# Shaping an antibody interface against a DUF3617 family protein

The surface covered by this antibody Fv consisted of a largely hydrophobic patch of strands bordered by loops, some acidic and others bearing proline, phenylalanine or methionine. It belonged to the target, a DUF3617 family protein from Gammaproteobacteria. All structures and outcomes described here were computed predictions, untested by experiment.

Target sequence: MKFYRALTVIVASAASLAAVAEEPNINPGMWETTSTVTIQSEQFPIPPRTDTSSECVTAEKIAEGQAFLEDNDDCEFSEKDMRADGMDYTMTCKSPDGGSVTMNASMKFDGDSMTGTIDGDIESPMGVMNMNVEMSGTRTGDC

Starting antibody: VH: QVQLVQSGAEVKKPGASVKVSCKAFGYTSIFSITHWVRQAPGQGLEWVGWIIHITDFTNYAQKFQGRVTMTRDTSISTAYMELSRLRSDDTAVYYCARESLSTMKDGIWGQGTMVTVSS VL: DIQMTQSPSSVSASVGDRVTIACRASESIRNELNWYQQRPGKAPQLLIYAASSLYSGVPSRFSGSGSGTDFTLTINSLQPEDFATYYCQQYYGRRWTFGGGTKLEIK

Here is the predicted structure of the unmutated complex.
């Protein structure tokens, strides 16, 4: 799966006495997700690209905070903030020639539906390209 | 560390098609552009086109419009160039070159693929 | 498309000489010009990007200058490994174009 799914580094947090962990409002099952990538660049007039994919989202992945995330060796997640109604995170993808792309993601969950955005700038010696991803997903059934 | 490895030499007859592959090792990011450049024997460099990996958007040199298709498979970090309706003047070494969108430098090239078109 | 005109098409020089290669664009490309070196049987190698910036690992005897339409590659104190073909290439336009090349031969 594409750049918005990358290898996740799980950070365990110590819970205080009587703390209750907040579970994301995501129903397990088969999910269909549509994403549209837009890159604005003066030098390269790039048309948007829309992709649709299906994935089995398991209760285990949800409990681990891994729903809608996919392994990618070039990218690391950080600043992950999971709530019942959504998730925010930062994703940094590095290139071997010294460049990097840092992106900020915001997702909303509503049981059988989700929406999200990913925004970032691709910085280069010749200028900045602004990237936006718009996502929506729905649960379509059982795996 | 980063290496581009191209598919092997091809011998084709006029009218056929050829598909050349270019696999990246040590860099798998979709924030990449792959260029294709050819060189006929004893001649200069001729740009064929490029593909942006994140959106698969392509831009081809005018003389190849309608005969070239560039694709990529991000799951295996591989770009492809297919040239159809081959003729003898398509005989050349075909190079891929890959650059990061964040640096925009053409610093990493494949070893080249010789395509020979003969009857 | 933006045409790139390289001159001379060939030059004979000796080790230690200073060589200058010119490249002219048919319209302004600002500083968006690369220089490549190609040895026989090898892929091209980037020398200079953005008209004047040395690519990593390129010896300082190579330098680039110019902007707009007129560009120059200079090699100070030629070494034996510098006898190769040199190409300019613009990346300002939607379709990239190369100059015709300059073959640098040993005298």
């Amino acid at each position: 799966m594409k750049f918005y799914r990358a290898l996740t580094v799980i950070v365990a947090s110590a819970a205080s006495l009587a703390a209750v962990a907040e579970e994301p409002n995501i129903n397990p099952g088969m999910w269909e997700t549509t994403s549209t990538v837009t890159i604005q660049s003066e030098q390269f007039p790039i048309p948007p690209r829309t992709d649709t994919s299906s994935e089995c989202v398991t209760a285990e992945k949800i409990a681990e905070g891994q729903a809608f995330l996919e392994d990618n060796d070039d990218c690391e997640f950080s600043e992950k903030d999971m709530r019942a109604d959504g998730m925010d995170y930062t994703m940094t993808c590095k290139s071997p020639d010294g460049g990097s792309v840092t992106m900020n993601a915001s997702m909303k969950f509503d049981g059988d539906s989700m929406t999200g955005t990913i925004d970032g700038d691709i910085e280069s010696p010749m200028g900045v390209m602004n990237m936006n991803v718009e996502m929506s997903g729905t649960r379509t059934g059982d795996c | 560390q980063v290496q581009l490895v191209q598919s092997g030499a091809e011998v084709k007859k006029p009218g056929a098609s050829v598909k050349v592959s270019c696999k990246a090792f040590g860099y798998t990011s979709i924030f990449s552009i792959t260029h294709w450049v050819r060189q006929a024997p004893g001649q200069g460099l001729e740009w064929v086109g490029w593909i942006i990996h994140i959106t698969d958007f392509t831009n081809y040199a005018q003389k190849f419009q309608g005969r070239v298709t560039m694709t990529r498979d991000t799951s295996i970090s591989t770009a492809y160039m297919e040239l159809s309706r081959l003729r003898s003047d398509d005989t050349a070494v075909y190079y891929c070159a890959r650059e990061s969108l964040s640096t925009m430098k053409d610093g990493i090239w494949g070893q080249g693929t010789m395509v020979t078109v003969s009857s | 498309d933006i045409q790139m005109t390289q001159s001379p098409s060939s030059v004979s020089a000796s080790v230690g000489d200073r060589v200058t290669i010119a490249c002219r664009a048919s319209e302004s490309i600002r500083n968006e010009l690369n220089w490549y070196q190609q040895r026989p049987g090898k892929a091209p190698q980037l020398l200079i990007y953005a008209a004047s910036s040395l690519y990593s690992g390129v010896p300082s005897r190579f330098s680039g200058s110019g902007s707009g339409t007129d560009f120059t590659l200079t090699i100070n104190s030629l070494q034996p490994e510098d006898f190769a073909t040199y190409y300019c290439q613009q990346y300002y336009g939607r379709r990239w174009t190369f100059g015709g090349g300059t073959k640098l031969e040993i005298k």

HC and LC denote the antibody's heavy and light chains, each numbered sequentially rather than by an antibody convention.

In the starting model, HC Phe31 lay against target Cys93, Val101, Met103, Ile122 and Met131. HC Thr28 and Ser29 hydrogen-bonded to target Asp74, and HC Asp56 formed a salt bridge with target Arg49. The third HC binding loop reached both target Asp97 and the loop around target Met126. Each trial made replacements in the parent sequence, meaning the best design up to that point, and was compared with it.

## The hydrophobic rim and the acidic loop

Trial 1 changed HC phenylalanine 57 to tryptophan and LC glutamate 32 to leucine. Carrying both, the antibody was predicted to attach more firmly. HC Trp57 kept the contacts with target Ile46 and Pro47 and also reached Phe44. LC Glu32 had grazed target Gln43, whereas the leucine grazed target Pro125 and Met126, and LC Arg30 gained a hydrogen bond to that proline's backbone. Both replacements plausibly suited their nonpolar surroundings, and they entered the parent sequence together.

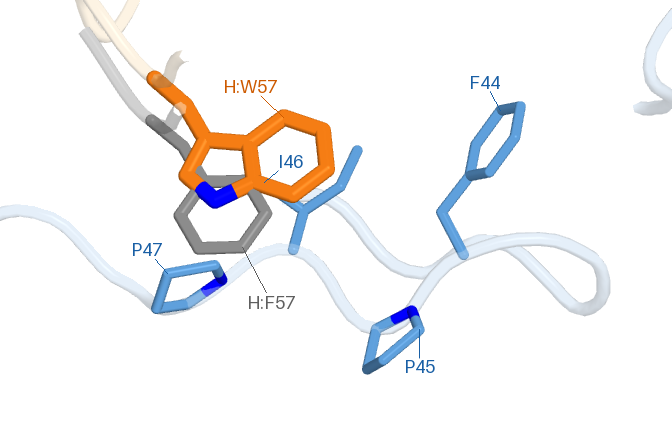
HC phenylalanine 57 (gray) to tryptophan (orange), with target Phe44, Pro45, Ile46 and Pro47 (blue). Dashes in these pictures mark polar contacts in a single prediction; a bond that most other predictions lack is treated as absent in the text.

Trial 2 changed HC threonine 103 to lysine and LC tyrosine 92 to serine. Judged against the parent sequence, the pair conferred greatly diminished predicted binding. HC Thr103 had rested against target Asp97 and hydrogen-bonded to it, while LC Tyr92 had lacked a consistent partner. The variant could not be placed reliably on the target, so the cause remained unclear.

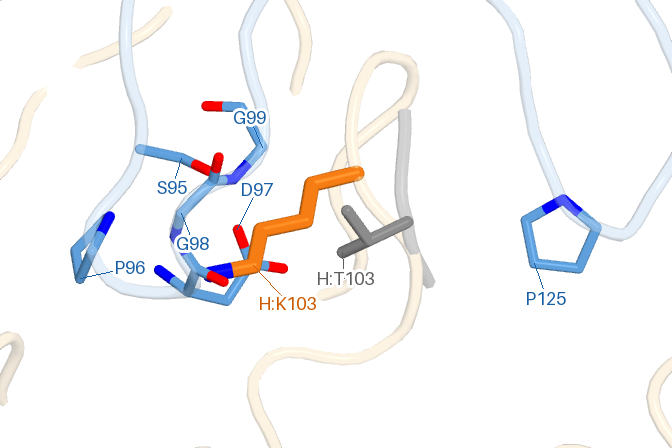
HC threonine 103 to lysine, overlaid on the earlier design's pose near target Pro96, Asp97, Gly98 and Pro125.

In trial 3, changing HC aspartate 106 to serine seemed to enhance modelled affinity greatly. The aspartate had made no lasting contact, but the serine lightly touched target Asp97, and neighbouring HC Lys105 settled against the same residue. Removing a negative charge probably eased repulsion from this acidic loop, showing how a residue can matter without direct contact. The serine was carried forward.

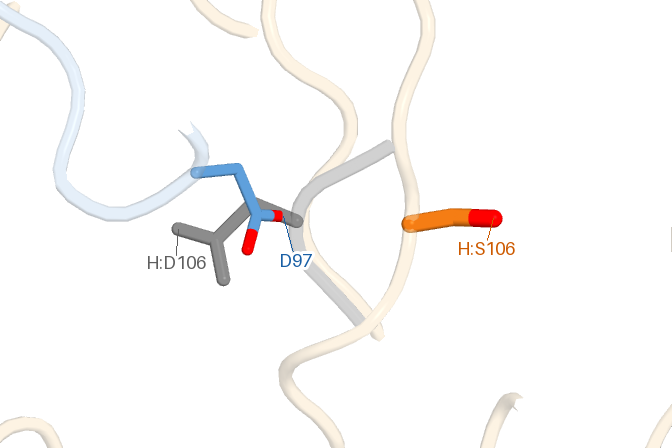
HC aspartate 106 to serine beside target Asp97, with the old antibody overlaid on the new pose.

Trial 4 changed HC serine 106 to arginine and LC arginine 94 to tyrosine. This variant was expected to bind far less tightly than the parent sequence. HC position 106 traded its light contact with target Asp97 for one with Pro125. LC Arg94 had skimmed target Ser124 and Met129, whereas the tyrosine lay against target Gln43 and Phe44, hydrogen-bonding to the glutamine. Arginine may have been too bulky at HC 106, although either replacement could have been responsible.

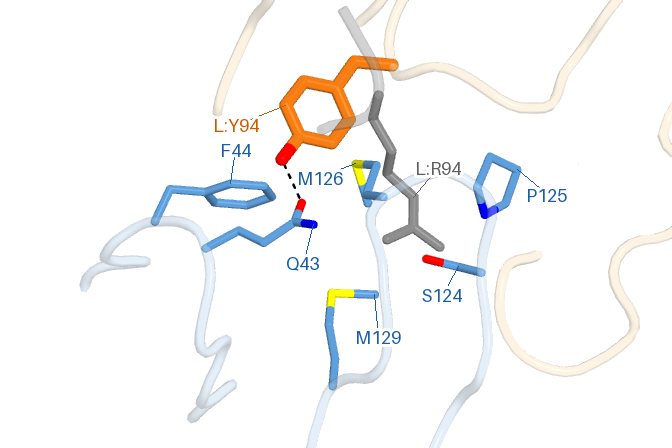
LC arginine 94 to tyrosine, with target Gln43, Phe44, Ser124 and Met129.

Trial 5 changed HC glycine 107 to arginine, and the complex was computed to be much less stable. The glycine backbone had hydrogen-bonded to target Asp97. Arginine lost that bond and only brushed target Pro96. Having no side chain, glycine permits close approaches and unusual backbone angles, and the bond may have depended on that freedom.

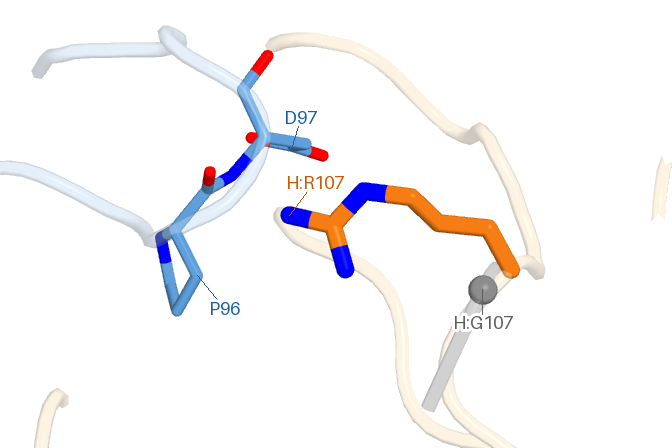
HC glycine 107 to arginine, with target Pro96 and Asp97.

## Around target Arg49 and Met126

Trial 6, HC tryptophan 57 to tyrosine with HC methionine 104 to phenylalanine, looked roughly neutral for predicted binding. Tyrosine covered target Ile46 and Pro47 as tryptophan had. HC Phe104 retained target Ser124 and Met126 while exchanging Pro125 for Phe44 and Met129, and HC Ile30 lost contact with target Phe3. The rearranged packing brought no evident advantage, so neither replacement was kept.

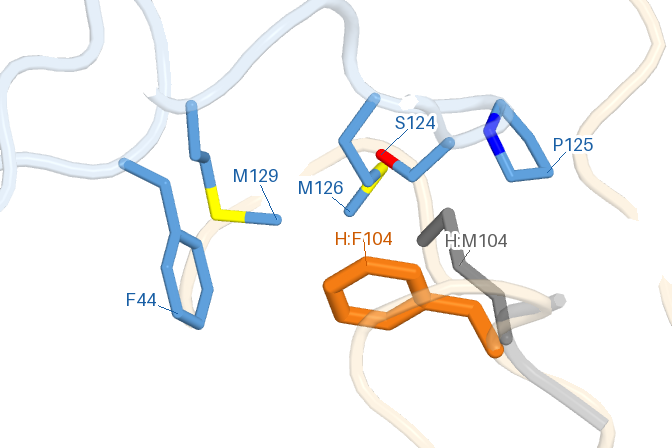
HC methionine 104 to phenylalanine, with target Phe44, Ser124, Met126 and Met129.

Trial 7 changed HC aspartate 56 to tyrosine and HC serine 100 to glutamate. With these replacements, the antibody was predicted to hold the target less firmly. Tyrosine still lay against target Arg49 but could not preserve the salt bridge. HC Ser100 had grazed target Ser95 and Gly98, while glutamate pressed against Ser95 and brought its negative charge near target Asp97. Contacts elsewhere with target Phe3 and Ile46 also disappeared. Either electrostatic change could have contributed.

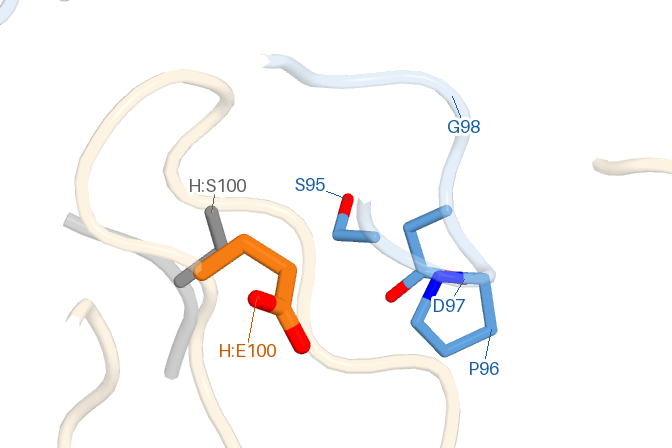
HC serine 100 to glutamate, with target Ser95, Pro96, Asp97 and Gly98.

Trial 8 changed LC arginine 30 to tyrosine, which conferred essentially no change in modelled binding relative to the parent sequence. The arginine by then only brushed target Pro125 and Met126, and tyrosine found no regular partner. Little seemed to depend on this peripheral side chain, and arginine stayed.

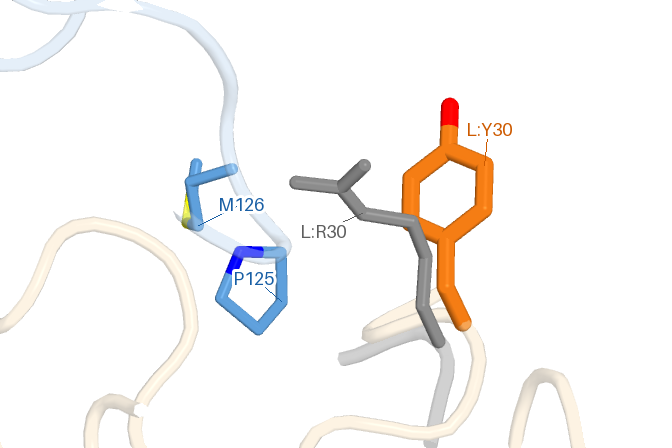
LC arginine 30 to tyrosine, with target Pro125 and Met126.

## The second and third HC loops

In trial 9, changing HC glycine 107 to lysine appeared to diminish predicted affinity sharply. Lysine lay against target Asp97, but the backbone hydrogen bond to that residue was gone, just as with arginine. Both results suggested that backbone geometry here mattered more than offering the aspartate an opposite charge.

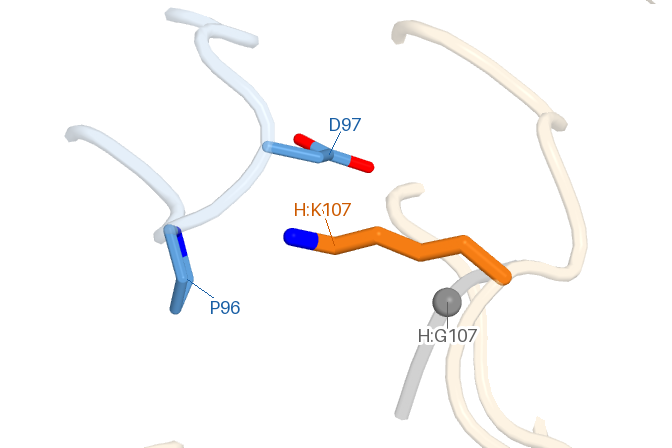
HC glycine 107 to lysine, with target Pro96 and Asp97.

Trial 10 changed HC isoleucine 54 to leucine and HC threonine 103 to histidine. The resulting variant was expected to bind much less tightly than the parent sequence. Leucine kept target Met131 and added Phe3, Val37 and Ile39. Histidine pressed against target Asp97, Gly98 and Gly99, which threonine had only skimmed, and hydrogen-bonded to the aspartate's backbone. HC Ser100 also gained a bond to target Asp97. These richer contacts did not explain the loss.

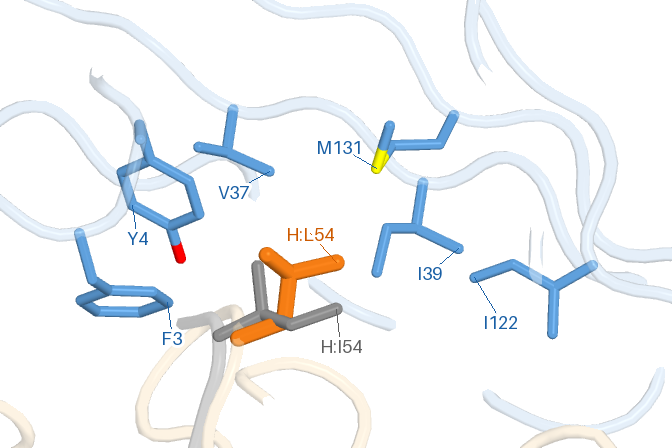
HC isoleucine 54 to leucine, with target Phe3, Val37, Ile39 and Met131.

When trial 11 changed HC tryptophan 57 to valine, the modelled complex was about as stable as before. Valine still covered target Ile46 and Pro47, although HC Met104 slipped away from target Ser124. Position 57 apparently could do its job without an aromatic ring. The parent sequence remained unchanged.

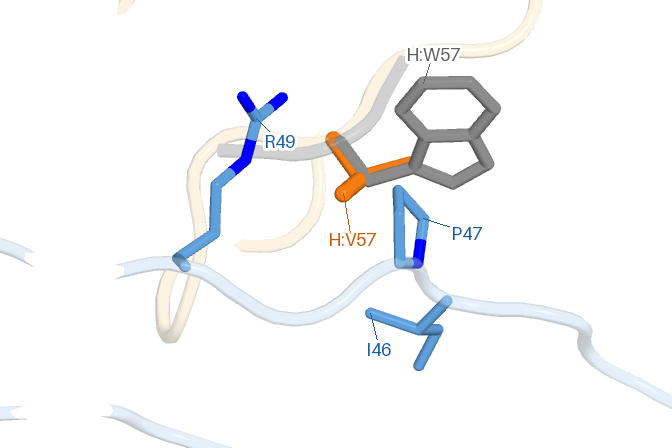
HC tryptophan 57 to valine, with target Ile46, Pro47 and Arg49.

Trial 12, HC serine 100 to arginine, seemed to hurt predicted binding severely. Serine had sat lightly against target Ser95 and Gly98, and the variant gave no trustworthy arrangement to inspect. Together with the earlier glutamate variant, it hinted that long side chains of either charge fitted poorly here.

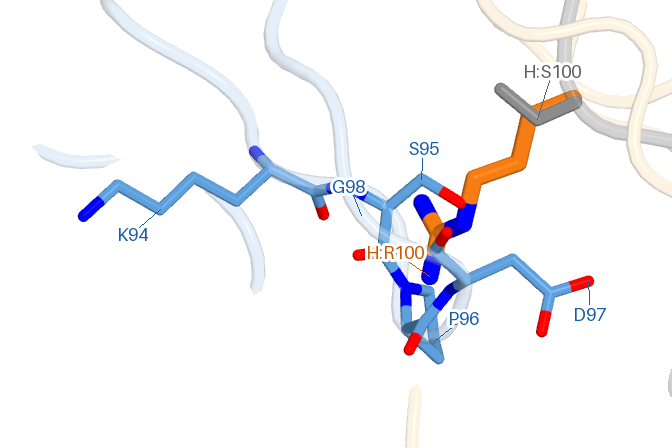
HC serine 100 to arginine, overlaid on the earlier design's pose near target Ser95, Asp97 and Gly98.

Trial 13 changed HC serine 102 to arginine and HC serine 106 to asparagine. Carrying this pair, the antibody was predicted to attach far less firmly. HC Ser102 had lightly touched target residues 98 to 101 and 122 to 125, whereas arginine rested on target Glu123 alone. HC Asn106 lost serine's slight contact with target Asp97, HC Lys105 left that aspartate too, and HC Met104 left target Ser124. Added bulk at either position may have displaced the antibody loop.

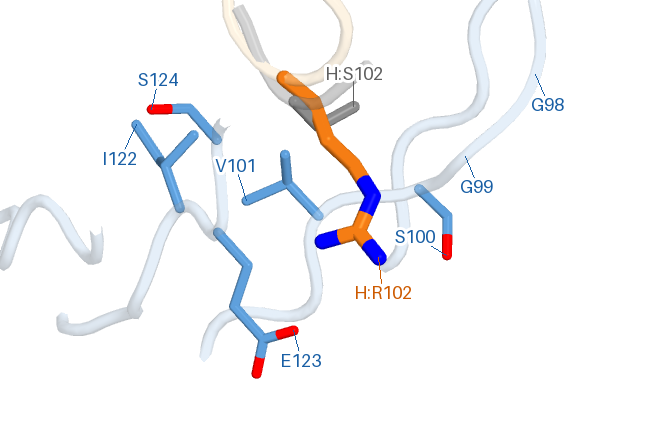
HC serine 102 to arginine, with target Gly99, Val101, Ile122, Glu123 and Ser124.

## The third LC loop and the neighbouring HC surface

Trial 14 changed HC tryptophan 57 to tyrosine, HC lysine 105 to isoleucine and LC tyrosine 92 to valine. Compared with the parent sequence, the combination conferred improved predicted binding. HC Tyr57 kept target Ile46 and Pro47. HC Ile105 stayed against target Asp97 without lysine's hydrogen bond to its backbone, and LC Val92 touched target Met126 more lightly than tyrosine had.

Elsewhere, LC Arg94 gained a hydrogen bond to target Ser124, while HC Ile30 and Leu101 lost target Phe3 and Met129, respectively. The new bond may have helped, but no single replacement could be credited. All three were carried forward.

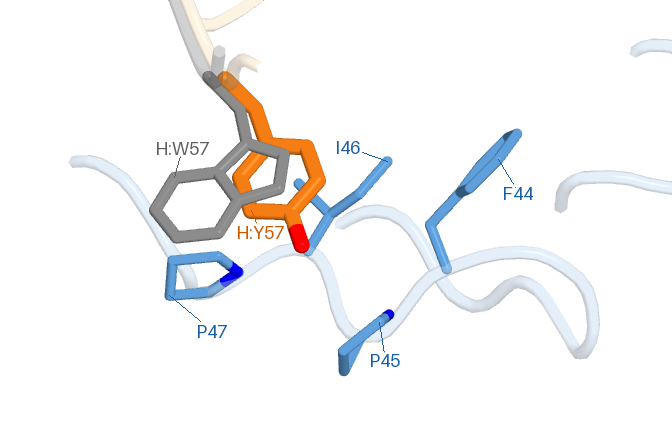
HC tryptophan 57 to tyrosine, with target Phe44, Pro45, Ile46 and Pro47.

Trial 15 changed HC threonine 103 to serine, LC glycine 93 to serine and LC arginine 94 to isoleucine. Together they seemed to diminish computed affinity. HC Ser103 kept a hydrogen bond to target Asp97 but lost the packing, and LC Ser93 grazed target Met126 but no longer Phe44. LC Ile94 kept target Phe44 and added Met126, giving up the bond to Ser124. Other contacts formed with target Phe3 and Pro45, while HC Thr55 and LC Leu32 lost target Arg49 and Met126, respectively. The missing hydrogen bond was one possible cause among several.

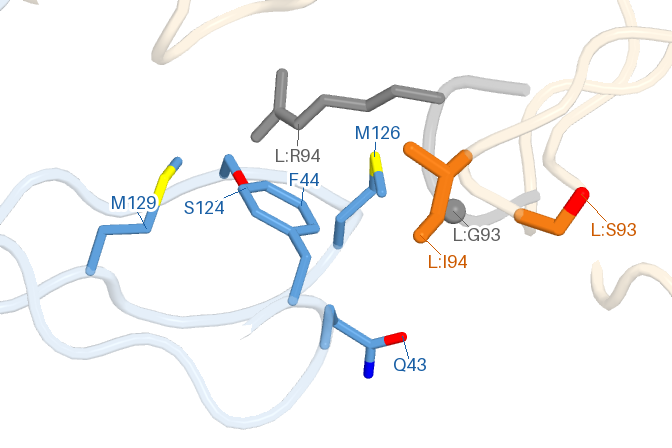
LC arginine 94 to isoleucine and LC glycine 93 to serine, with target Phe44, Ser124 and Met126.

Trial 16 changed HC serine 102 to threonine and HC threonine 103 to serine. This variant was expected to bind about as tightly as the parent sequence. In place of serine's glancing contacts, HC Thr102 lay against target Gly99 and hydrogen-bonded to the Gly98 backbone. HC Ser103 lost threonine's packing but bonded to the backbone of target Asp97 and Gly98. HC Ser100 and Gly107 also gained bonds to this loop, while HC Ile54 lost target Met131. Small hydroxyl side chains appeared to be tolerated, but the swap was not kept.

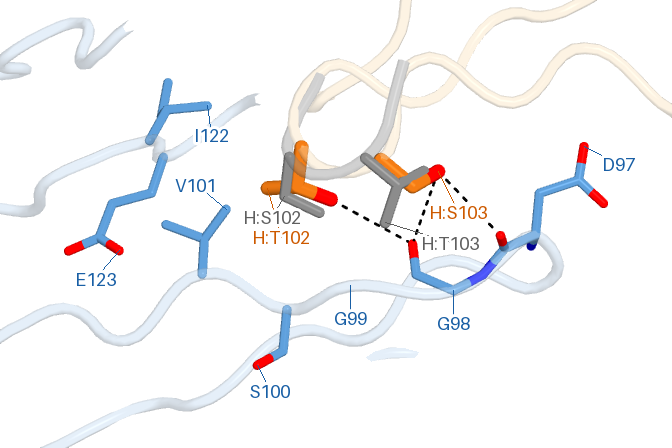
HC serine 102 to threonine and HC threonine 103 to serine, with target Asp97, Gly98 and Gly99.

Trial 17 changed LC glycine 93 to phenylalanine, leaving the predicted complex about as stable as before. Glycine had brushed target Phe44 and Met126, whereas the ring settled against the methionine, and HC Tyr57 gained a hydrogen bond to the backbone of target Pro45. The site apparently had room for bulk without rewarding it, and glycine stayed.

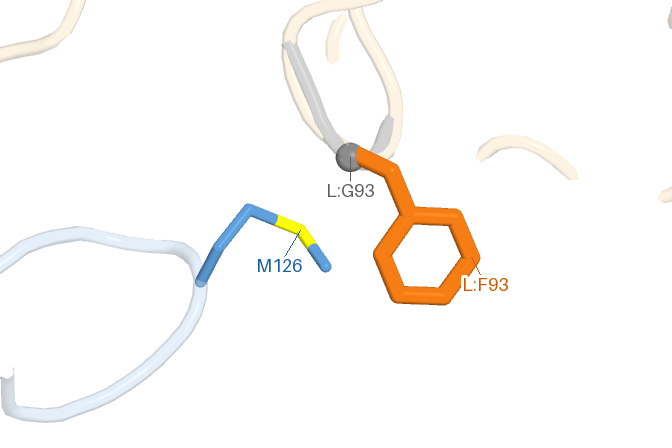
LC glycine 93 to phenylalanine, with target Met126.

## The whole interface

The best design came from trial 14 and was predicted to bind far better than the starting antibody. It differed from the start by HC Tyr57, Ile105 and Ser106, and LC Leu32 and Val92.

Final antibody: VH: QVQLVQSGAEVKKPGASVKVSCKAFGYTSIFSITHWVRQAPGQGLEWVGWIIHITDYTNYAQKFQGRVTMTRDTSISTAYMELSRLRSDDTAVYYCARESLSTMISGIWGQGTMVTVSS VL: DIQMTQSPSSVSASVGDRVTIACRASESIRNLLNWYQQRPGKAPQLLIYAASSLYSGVPSRFSGSGSGTDFTLTINSLQPEDFATYYCQQYVGRRWTFGGGTKLEIK

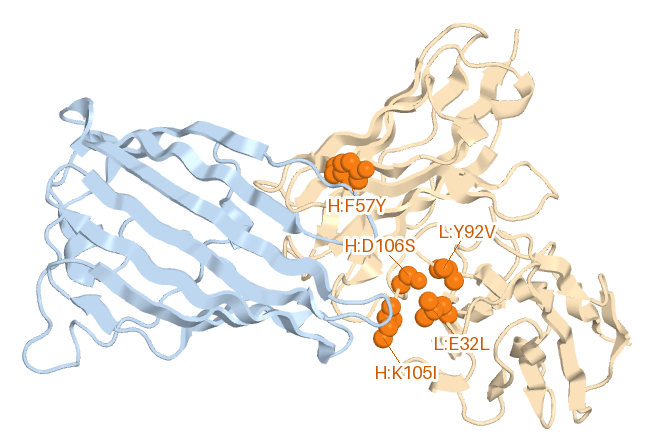
The final complex, with the target pale blue, the antibody pale orange and side chains that differ from the start as orange spheres.

The predictions favored an interface that kept HC Phe31 on the hydrophobic strands, HC Trp50 on target Phe44, and HC Thr28 and Ser29 bonded to target Asp74, although no trial varied these. Aromatic or aliphatic side chains served at HC 57, as did methionine or phenylalanine at HC 104. Combined replacements gave more tentative support to an acid at HC 56 facing target Arg49, arginine at LC 94, and aliphatic residues at HC 105, LC 32 and LC 92.

The clearest predicted preferences lay around target Asp97: glycine at HC 107, serine at HC 100 and 106 and, less certainly, small hydroxyl residues at HC 102 and 103. Acidic or bulky side chains were disfavored at these positions, and every variant placing lysine or arginine at one of them had much weaker predicted binding. Despite its negative charge, this target loop was best matched in the models by small, uncharged residues at those sites.